Engineer: The starting design is a 64-residue minibinder against a DUF4326 domain-containing protein from Pseudomonadota.

The target sequence is: MNEPTTPFRVQLRRTKGWRMPPNTVKVDRSTRWGNPHPLDAYPREWPVDERRQRAQADFRADLEAGRLDFTAADVRRELWGKNLACWCPLPKPGESDDCHAAVLLEIAGSAGSDLAPQAQKRPDSQDRTTDQ

The starting binder is: MKLTYKEMLDFVKNYITAEDKEEFYDSIDRWLVETGYYTEEDYDEYDEEVNEFVDEIGKEFGFF

Structure prediction before any mutation:
Amino acid sequence: MNEPTTPFRVQLRRTKGWRMPPNTVKVDRSTRWGNPHPLDAYPREWPVDERRQRAQADFRADLEAGRLDFTAADVRRELWGKNLACWCPLPKPGESDDCHAAVLLEIAGSAGSDLAPQAQKRPDSQDRTTDQ
Amino acid sequence: MKLTYKEMLDFVKNYITAEDKEEFYDSIDRWLVETGYYTEEDYDEYDEEVNEFVDEIGKEFGFF
């Protein structure tokens, strides 16, 4: 209501003087919101970026299948309107965010946001991929 | 409860596998909550003393 900005992804830092921005929730593995899929669960020969992408996809699948300690309803209720912070590197301009926090941002925004279009990625929420 | 350098070093040597410093930080924070040193409510505030230990250990093991 009094928060017109679109929630965004924050990268946590351990540098002196860094502070969590206001209206931000930590969603790393130290919280209930963490992605339970560590990178070392995936083949070491895969690039780290590919392993992050697969961990994100597995997190999304777990959330949709009810395999996590929380549900999409919990995400919408508790994380709506919040920036979400995790250790993962931020994406470069034009690239997708491979962090599970991007999934949480998408889910949180899907139920109650009547504001400007979401800035977060929606990989397969468009009506279709290009028929090539 | 305060962590000593030896406690942190033993944890890293025996329990942490990480591909880069970001995953290392995630693992340390998870452990701090699991041991009861932090609660989830504590994450709003930077703990300079703990972070300096974590940074020194990370450098020692080549995460930086």

How does it sit?

Analyst: The structures and binding effects here are all computed and await experimental confirmation. The binder's second helix lies across the target's Arg14, Lys26, Arg29 and Trp87. The preceding loop reaches the target's Arg51 and Arg52, while the following loop and third helix cover its Arg14 to Lys16. Largely, an acidic binder meets a basic surface.

Engineer: Take Asp26→Tyr, Glu40→Gln and Asp55→Leu. Binder Asp26 salt-bridges target Arg29, Glu40 touches target Thr31 and Arg32, and Asp55 has no steady partner. Which ranks higher, mutant or starting design?

Analyst: The start is predicted to bind more strongly, so it remains the working design. The mutant has no reliable pose, though losing the charge facing target Arg29 may contribute.

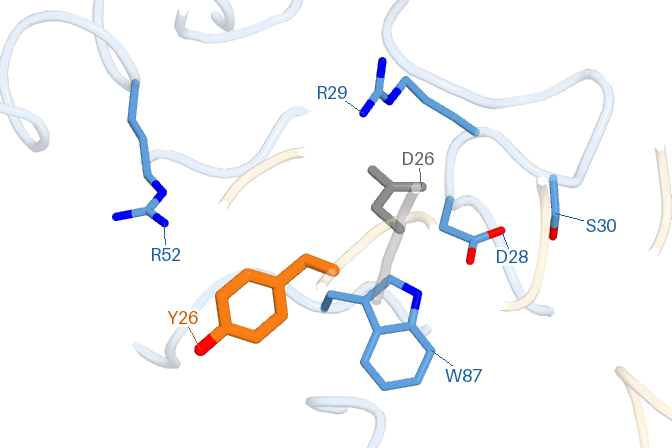
Asp26→Tyr overlaid on the earlier pose near target Arg29 and Trp87, with old side chains gray, new ones orange and target residues blue. In every panel, a dashed line is a polar contact in that particular model; the text follows the consensus of the predictions, so the two can differ.

Engineer: Weaker or stronger with Glu23→Arg, Tyr25→Phe and Glu48→Tyr? The originals contact, respectively, the target's Leu39, its Arg14 and Trp87, and its Lys16.

Analyst: Weaker, by prediction, with no settled placement. Removing acids and adding arginine probably suits this basic surface poorly.

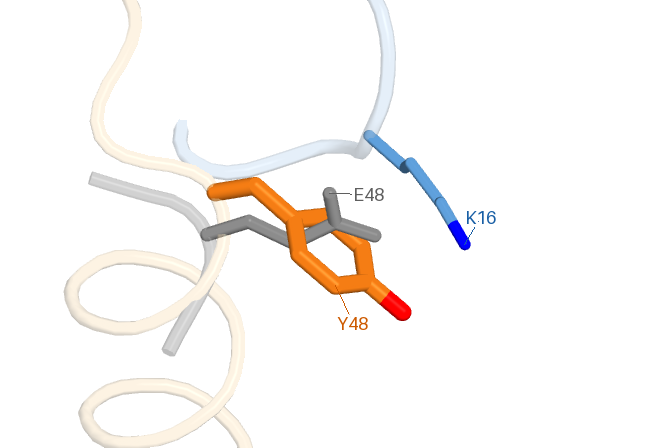
Glu48→Tyr overlaid on the earlier pose beside target Lys16.

Engineer: Is Glu23→Phe with Leu32→Gln and Glu48→Asp beneficial? Binder Glu23 hydrogen-bonds to target Leu39's backbone, Leu32 grazes target Arg14, and Glu48 salt-bridges target Lys16.

Analyst: No, it is predicted to be detrimental. The pose is uncertain, but phenylalanine's side chain cannot make that hydrogen bond, and glutamine might disturb the helix's packing.

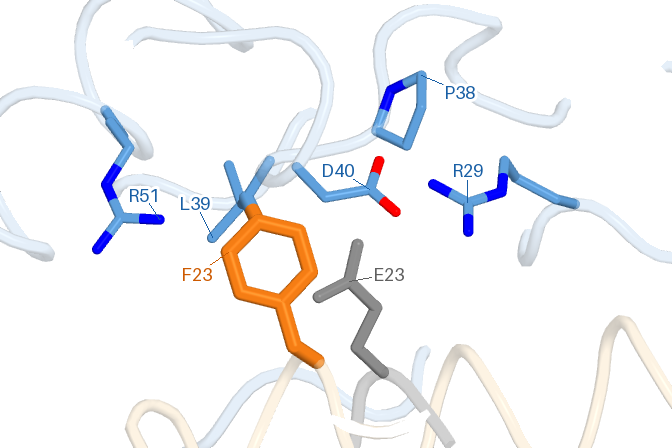
Glu23→Phe near target Arg29, Leu39 and Asp40.

Engineer: Do Asp20→Asn, Ser27→Thr and Arg30→Leu reduce binding? Binder Asp20 pairs with target Arg52, while Ser27 and Arg30 both touch target Arg29.

Analyst: Yes, predicted binding falls, and no dependable pose emerges. Giving up the salt bridge may outweigh any relief from separating two arginines.

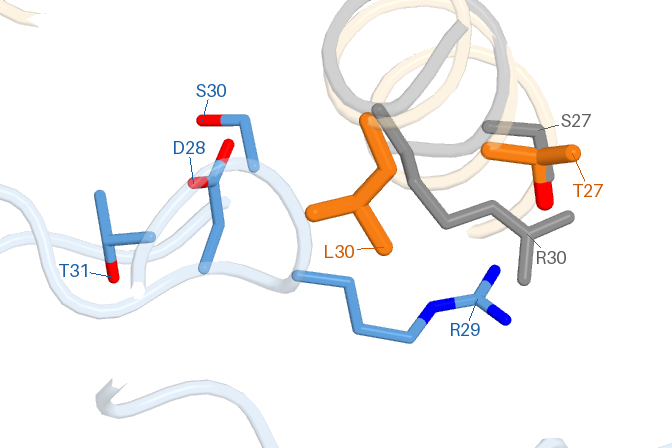
Arg30→Leu and Ser27→Thr overlaid on the earlier pose near target Arg29 and Ser30.

Engineer: Is binding preserved with Glu48→Tyr and Asn51→Glu? Binder Glu48 pairs with target Lys16, and Asn51 hydrogen-bonds to target Arg14.

Analyst: No, it is modelled as reduced. An acid beside arginine sounds attractive, but without a trustworthy pose the cause stays open.

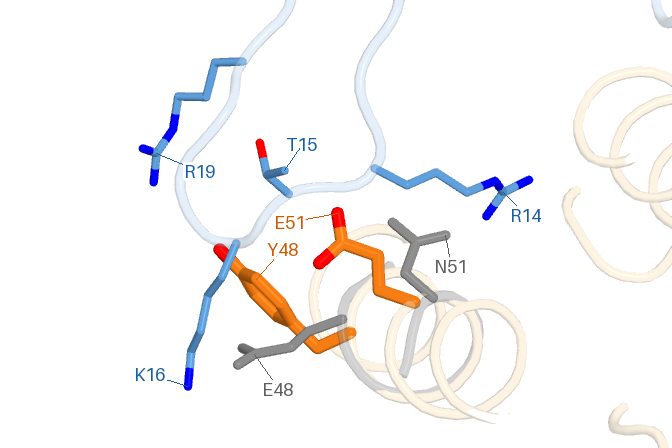
Glu48→Tyr and Asn51→Glu overlaid on the earlier pose near target Arg14 and Lys16.

Engineer: Categorise Asp29→Ser with Tyr46→Leu. Binder Asp29 bridges target Arg14 and Lys26, and Tyr46 rests against target Arg14 through Lys16.

Analyst: Strongly affinity-reducing, as computed, with no convincing placement. Serine lacks the charge and leucine the flat ring, so both may loosen the hold around target Arg14.

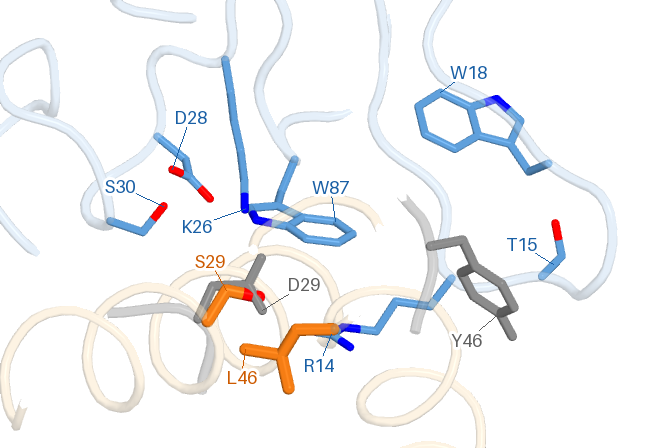
Asp29→Ser and Tyr46→Leu overlaid on the earlier pose near target Arg14, Lys26 and Trp87.

Engineer: Rank Asn14→Asp, Asp26→Glu and Val33→Ile against the working design. Binder Asn14 has no steady contact, Asp26 meets target Arg29 and Trp87, and Val33 touches target Ser30.

Analyst: The working design is predicted to bind more strongly. The substitutions are modest, and the mutant's unresolved pose offers no explanation.

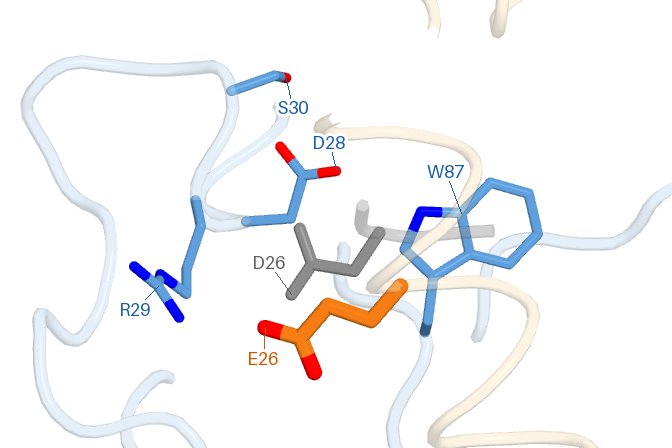
Asp26→Glu near target Asp28, Arg29 and Trp87.

Engineer: Weaker or stronger if Asp26→Glu comes with Glu48→Lys and Glu52→Leu? Binder Asp26 and Glu48 pair with target Arg29 and Lys16, and Glu52 has no regular partner.

Analyst: Weaker in the prediction, again without a firm pose. Lysine facing target Lys16 could repel, so the blame need not fall on Glu26.

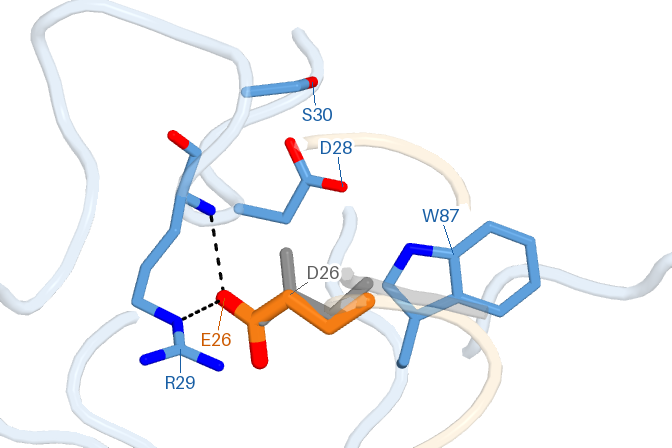
Asp26→Glu beside target Arg29, Ser30 and Trp87.

Engineer: Can Tyr46→Asp with Val54→Ala be regarded as beneficial? Both originals lean on target Arg14, the tyrosine also on its Thr15 and Lys16.

Analyst: No, the pair is computed to be detrimental. Placement is doubtful, but smaller side chains plausibly lose packing that added charge cannot replace.

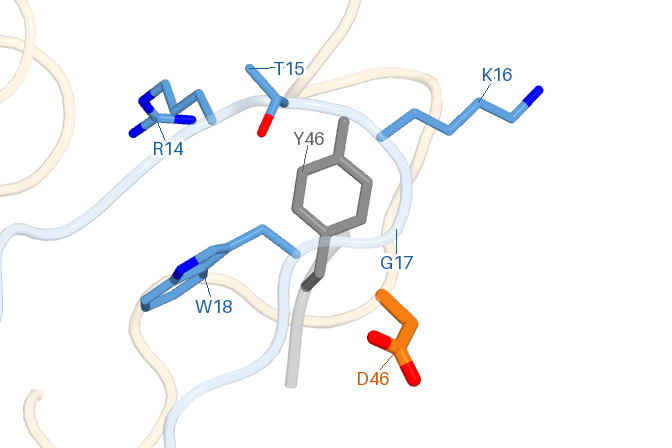
Tyr46→Asp overlaid on the earlier pose near target Arg14, Thr15 and Lys16.

Engineer: Do Glu23→Asp and Glu40→Asn reduce binding? Binder Glu23 contacts target Leu39, and Glu40 contacts target Thr31 and the backbone of its Arg32.

Analyst: No, they increase predicted binding, and this becomes the working design. Binder Asp23 salt-bridges target Arg29 while still touching its Leu39, and Asn40 hydrogen-bonds to target Lys26 and Ser30. Binder Tyr43 and Asn51 lose some packing. The shorter side chains seem to find better polar partners, though their contributions cannot be separated.

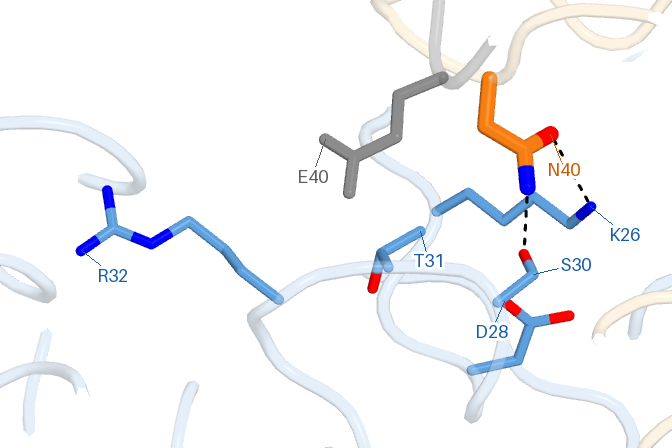
Glu40→Asn near target Lys26, Ser30 and Thr31.

Engineer: Is binding preserved with Asp29→Ser and Arg30→Glu? Binder Asp29 bridges target Arg14 and Lys26, and Arg30 lies against target Arg29 and Ser30.

Analyst: No, predicted binding drops sharply, and the pose is unreliable. Both mutants with Ser29 fare very badly, suggesting that a neighbouring acid cannot stand in for this aspartate.

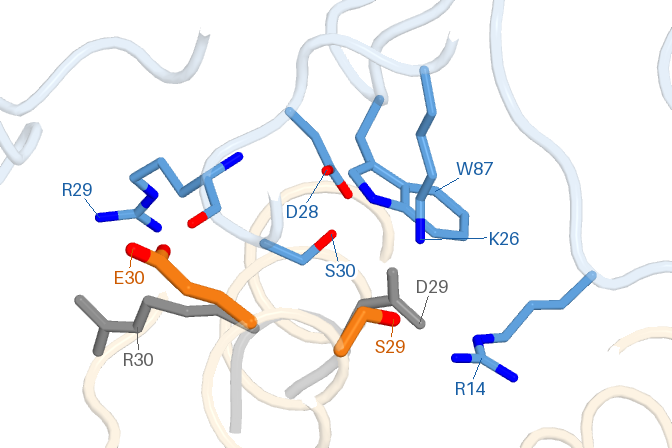
Asp29→Ser and Arg30→Glu overlaid on the earlier pose near target Arg14, Lys26 and Arg29.

Engineer: Categorise Glu19→Asn with Asp26→Val. Binder Glu19 salt-bridges target Arg51 close to the target's Asp40, and Asp26 holds target Arg29.

Analyst: Heavily affinity-reducing in the model, with no clear pose. Valine can neither pair with arginine nor hydrogen-bond to its backbone, which may explain part of the loss.

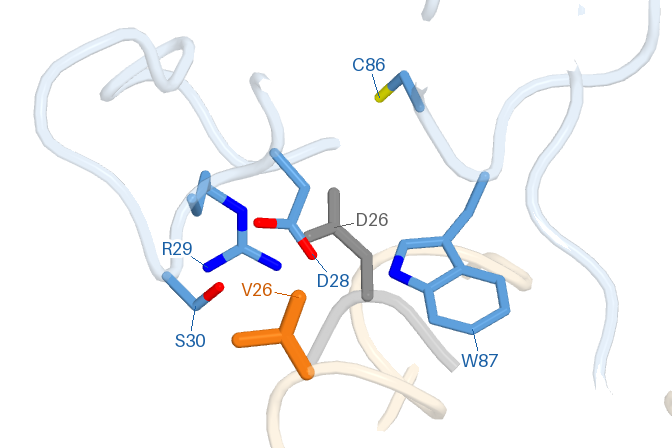
Asp26→Val near target Asp28, Arg29 and Trp87.

Engineer: Rank Glu22→Asn with Asp23→Gly against the working design. Binder Glu22 lies on target Trp87 and Pro89, and Asp23 pairs with target Arg29.

Analyst: The working design is predicted to be far stronger. The mutant's position is uncertain, but glycine removes a salt bridge and probably destabilises the helix.

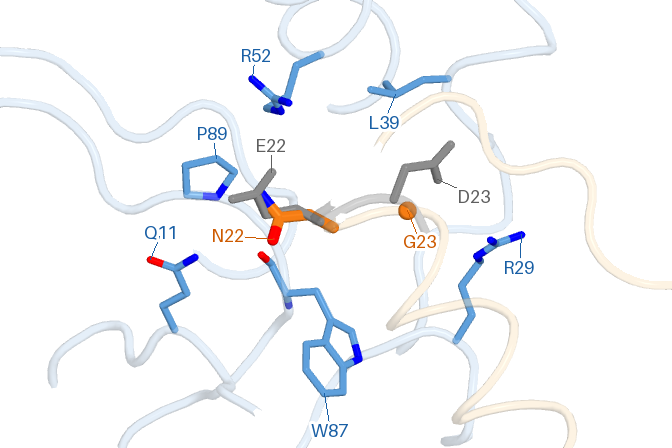
Glu22→Asn and Asp23→Gly near target Arg29, Trp87 and Pro89.

Engineer: Weaker or stronger with Glu22→Asp and Asn40→His? Binder Glu22 touches target Trp87 and Pro89, and Asn40 hydrogen-bonds to target Lys26 and Ser30.

Analyst: Weaker, as modelled. Binder Asp22 keeps target Pro89 and hydrogen-bonds to its Gln11 but leaves its Trp87, while His40 finds no steady partner. The lost contacts probably outweigh the new one.

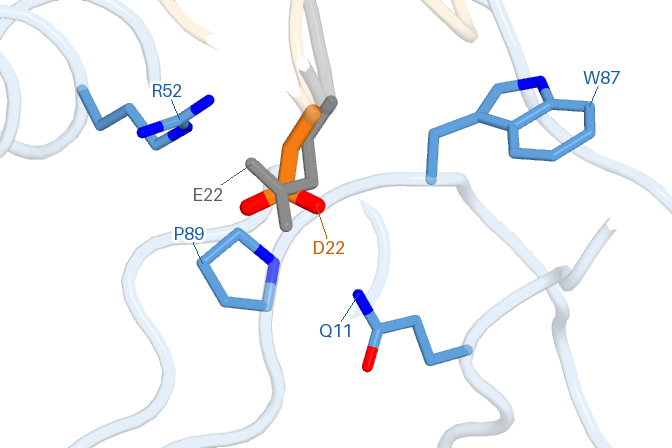
Glu22→Asp near target Gln11, Trp87 and Pro89.

Engineer: Are Glu19→Ser, Glu22→Tyr and Asp26→Glu beneficial together? The originals meet, respectively, the target's Leu39, Asp40 and Arg51, its Trp87 and Pro89, and its Arg29 and Trp87.

Analyst: Yes, they are predicted to be beneficial, and all carry forward. Binder Ser19 hydrogen-bonds to target Asp40 and Arg51, plausibly relieving repulsion between acids. Binder Tyr22 rests on target Pro89, and Glu26 keeps its salt bridge. Elsewhere, binder Tyr43, Asp44 and Glu48 gain contacts with target Met20, Arg19 and Lys16. Since Glu26 also appears in weaker mutants, it earns no individual credit.

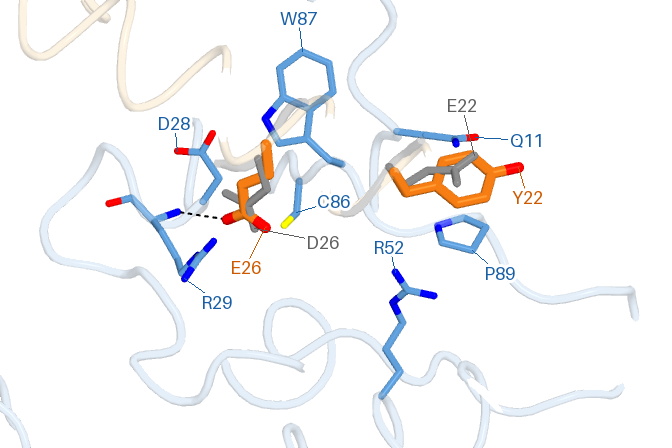
Asp26→Glu and Glu22→Tyr near target Arg29, Trp87 and Pro89.

Engineer: Do Ala18→Lys and Glu48→Leu reduce binding? Binder Ala18 only brushes target Asp40, and Glu48 salt-bridges target Lys16.

Analyst: Yes, computed binding declines. Binder Lys18 hydrogen-bonds to target Asp40 through backbone, without a salt bridge, and Leu48 has no lasting contact. Binder Asn40, Tyr43 and Asp44 also lose contacts, suggesting that the whole loop loosens.

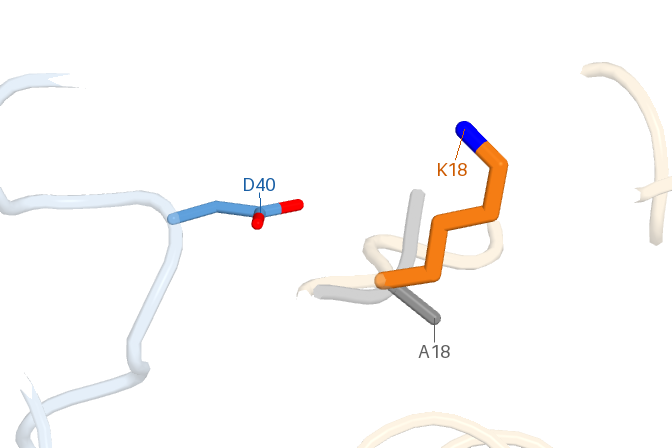
Ala18→Lys beside target Asp40.

Engineer: Is binding preserved with Tyr22→Met, Glu26→Lys and Asp29→Asn? Binder Tyr22 covers target Pro89, Glu26 pairs with target Arg29, and Asp29 with target Arg14 and Lys26.

Analyst: No, it is predicted to be greatly reduced, with no credible pose. Reversing one central charge and erasing another likely undoes the match to the basic patch.

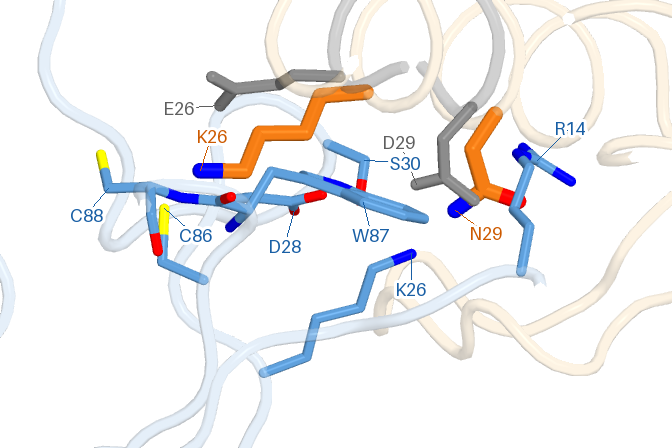
Asp29→Asn and Glu26→Lys overlaid on the earlier pose near target Arg14, Lys26 and Trp87.

Engineer: Categorise Met8→Leu with Tyr43→Phe. Binder Met8 has no steady contact, while Tyr43 touches the target's Leu12, Trp18, Met20, Lys26 and Trp87.

Analyst: Affinity-enhancing by prediction, giving a new working design. Binder Phe43 touches only target Trp18 and Met20, and Leu8 still has no partner. Binder Asp44 gains a backbone hydrogen bond with target Met20 and Glu45 a salt bridge with target Arg19, although Tyr38 loses its bond to target Arg14. Dropping the hydroxyl may let the loop settle better, or Leu8 may help the fold.

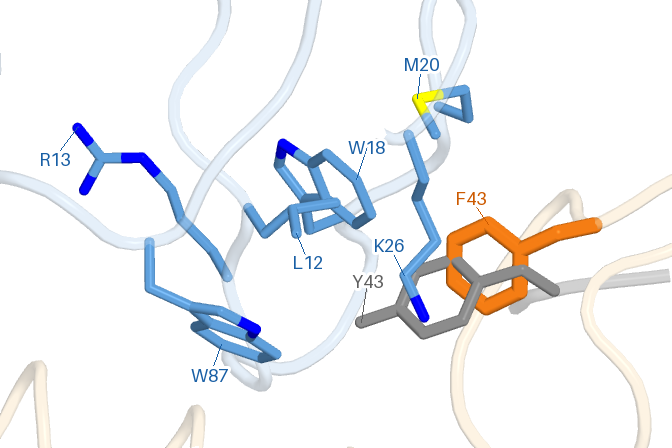
Tyr43→Phe near target Trp18, Met20 and Lys26.

Engineer: Rank Asp47→Asn with Asn51→Asp against the working design. Binder Asp47 has no steady partner, and Asn51 hydrogen-bonds to target Arg14, including its backbone.

Analyst: The working design is predicted to bind much more strongly. Binder Asp51 gains a salt bridge with target Arg14 but loses the backbone bond, perhaps because aspartate lacks the amide donor. Asn47 remains unengaged. Binder Tyr46 shifts from target Arg13 toward its Thr15 and Lys16, while Phe43 and Asp44 lose contacts with target Met20 and Arg19.

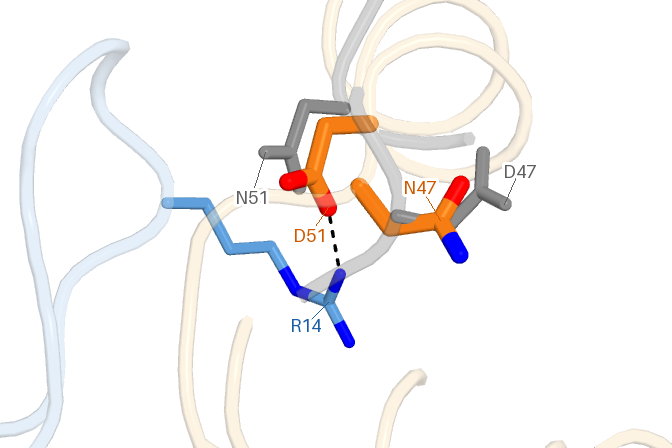
Asn51→Asp and Asp47→Asn with target Arg14.

Engineer: Which design is best overall?

Analyst: The one carrying Met8→Leu, Glu19→Ser, Glu22→Tyr, Glu23→Asp, Asp26→Glu, Glu40→Asn and Tyr43→Phe. It is predicted to bind far better than the start, with a confidently modelled interface.

Its sequence is: MKLTYKELLDFVKNYITASDKYDFYESIDRWLVETGYYTNEDFDEYDEEVNEFVDEIGKEFGFF

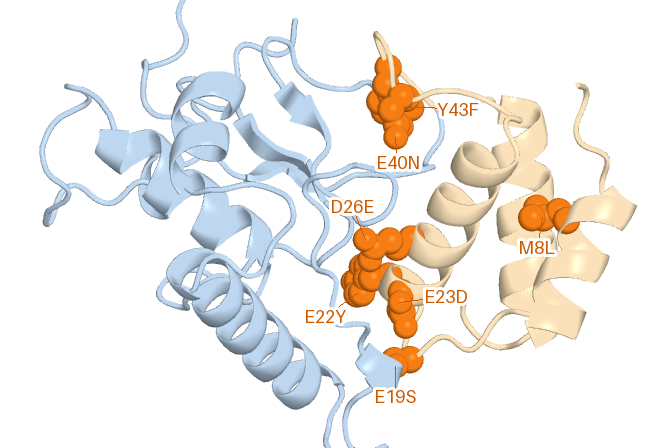
The final complex, with the target pale blue, the binder pale orange and side chains that differ from the start as orange spheres.

Engineer: What does this target want from a binder?

Analyst: The predictions favor acids along the second helix, with binder Asp29 between target Arg14 and Lys26, and Asp23 and Glu26 at target Arg29. Binder Asp20 adds a pairing with target Arg52, as do Asp44 and Glu45 with target Arg19. They also favor aromatic packing, with binder Tyr25 and Tyr46 on target Arg14 and Trp87, Phe43 on target Trp18 and Met20, and Tyr22 on target Pro89. Small neutral hydrogen bonders suit binder positions 19, 40 and 51.

The substitutions all come in groups, so individual roles are inferred. Still, the predictions argue against removing the central acids, shrinking binder Tyr46 or putting glycine in the second helix. Every mutant replacing binder Glu48 also loses, although that residue has no steady contact in the final model. Nor is an acid beside every arginine favored, since at binder position 51 the neutral amide's hydrogen bonding appears to be worth more than a salt bridge.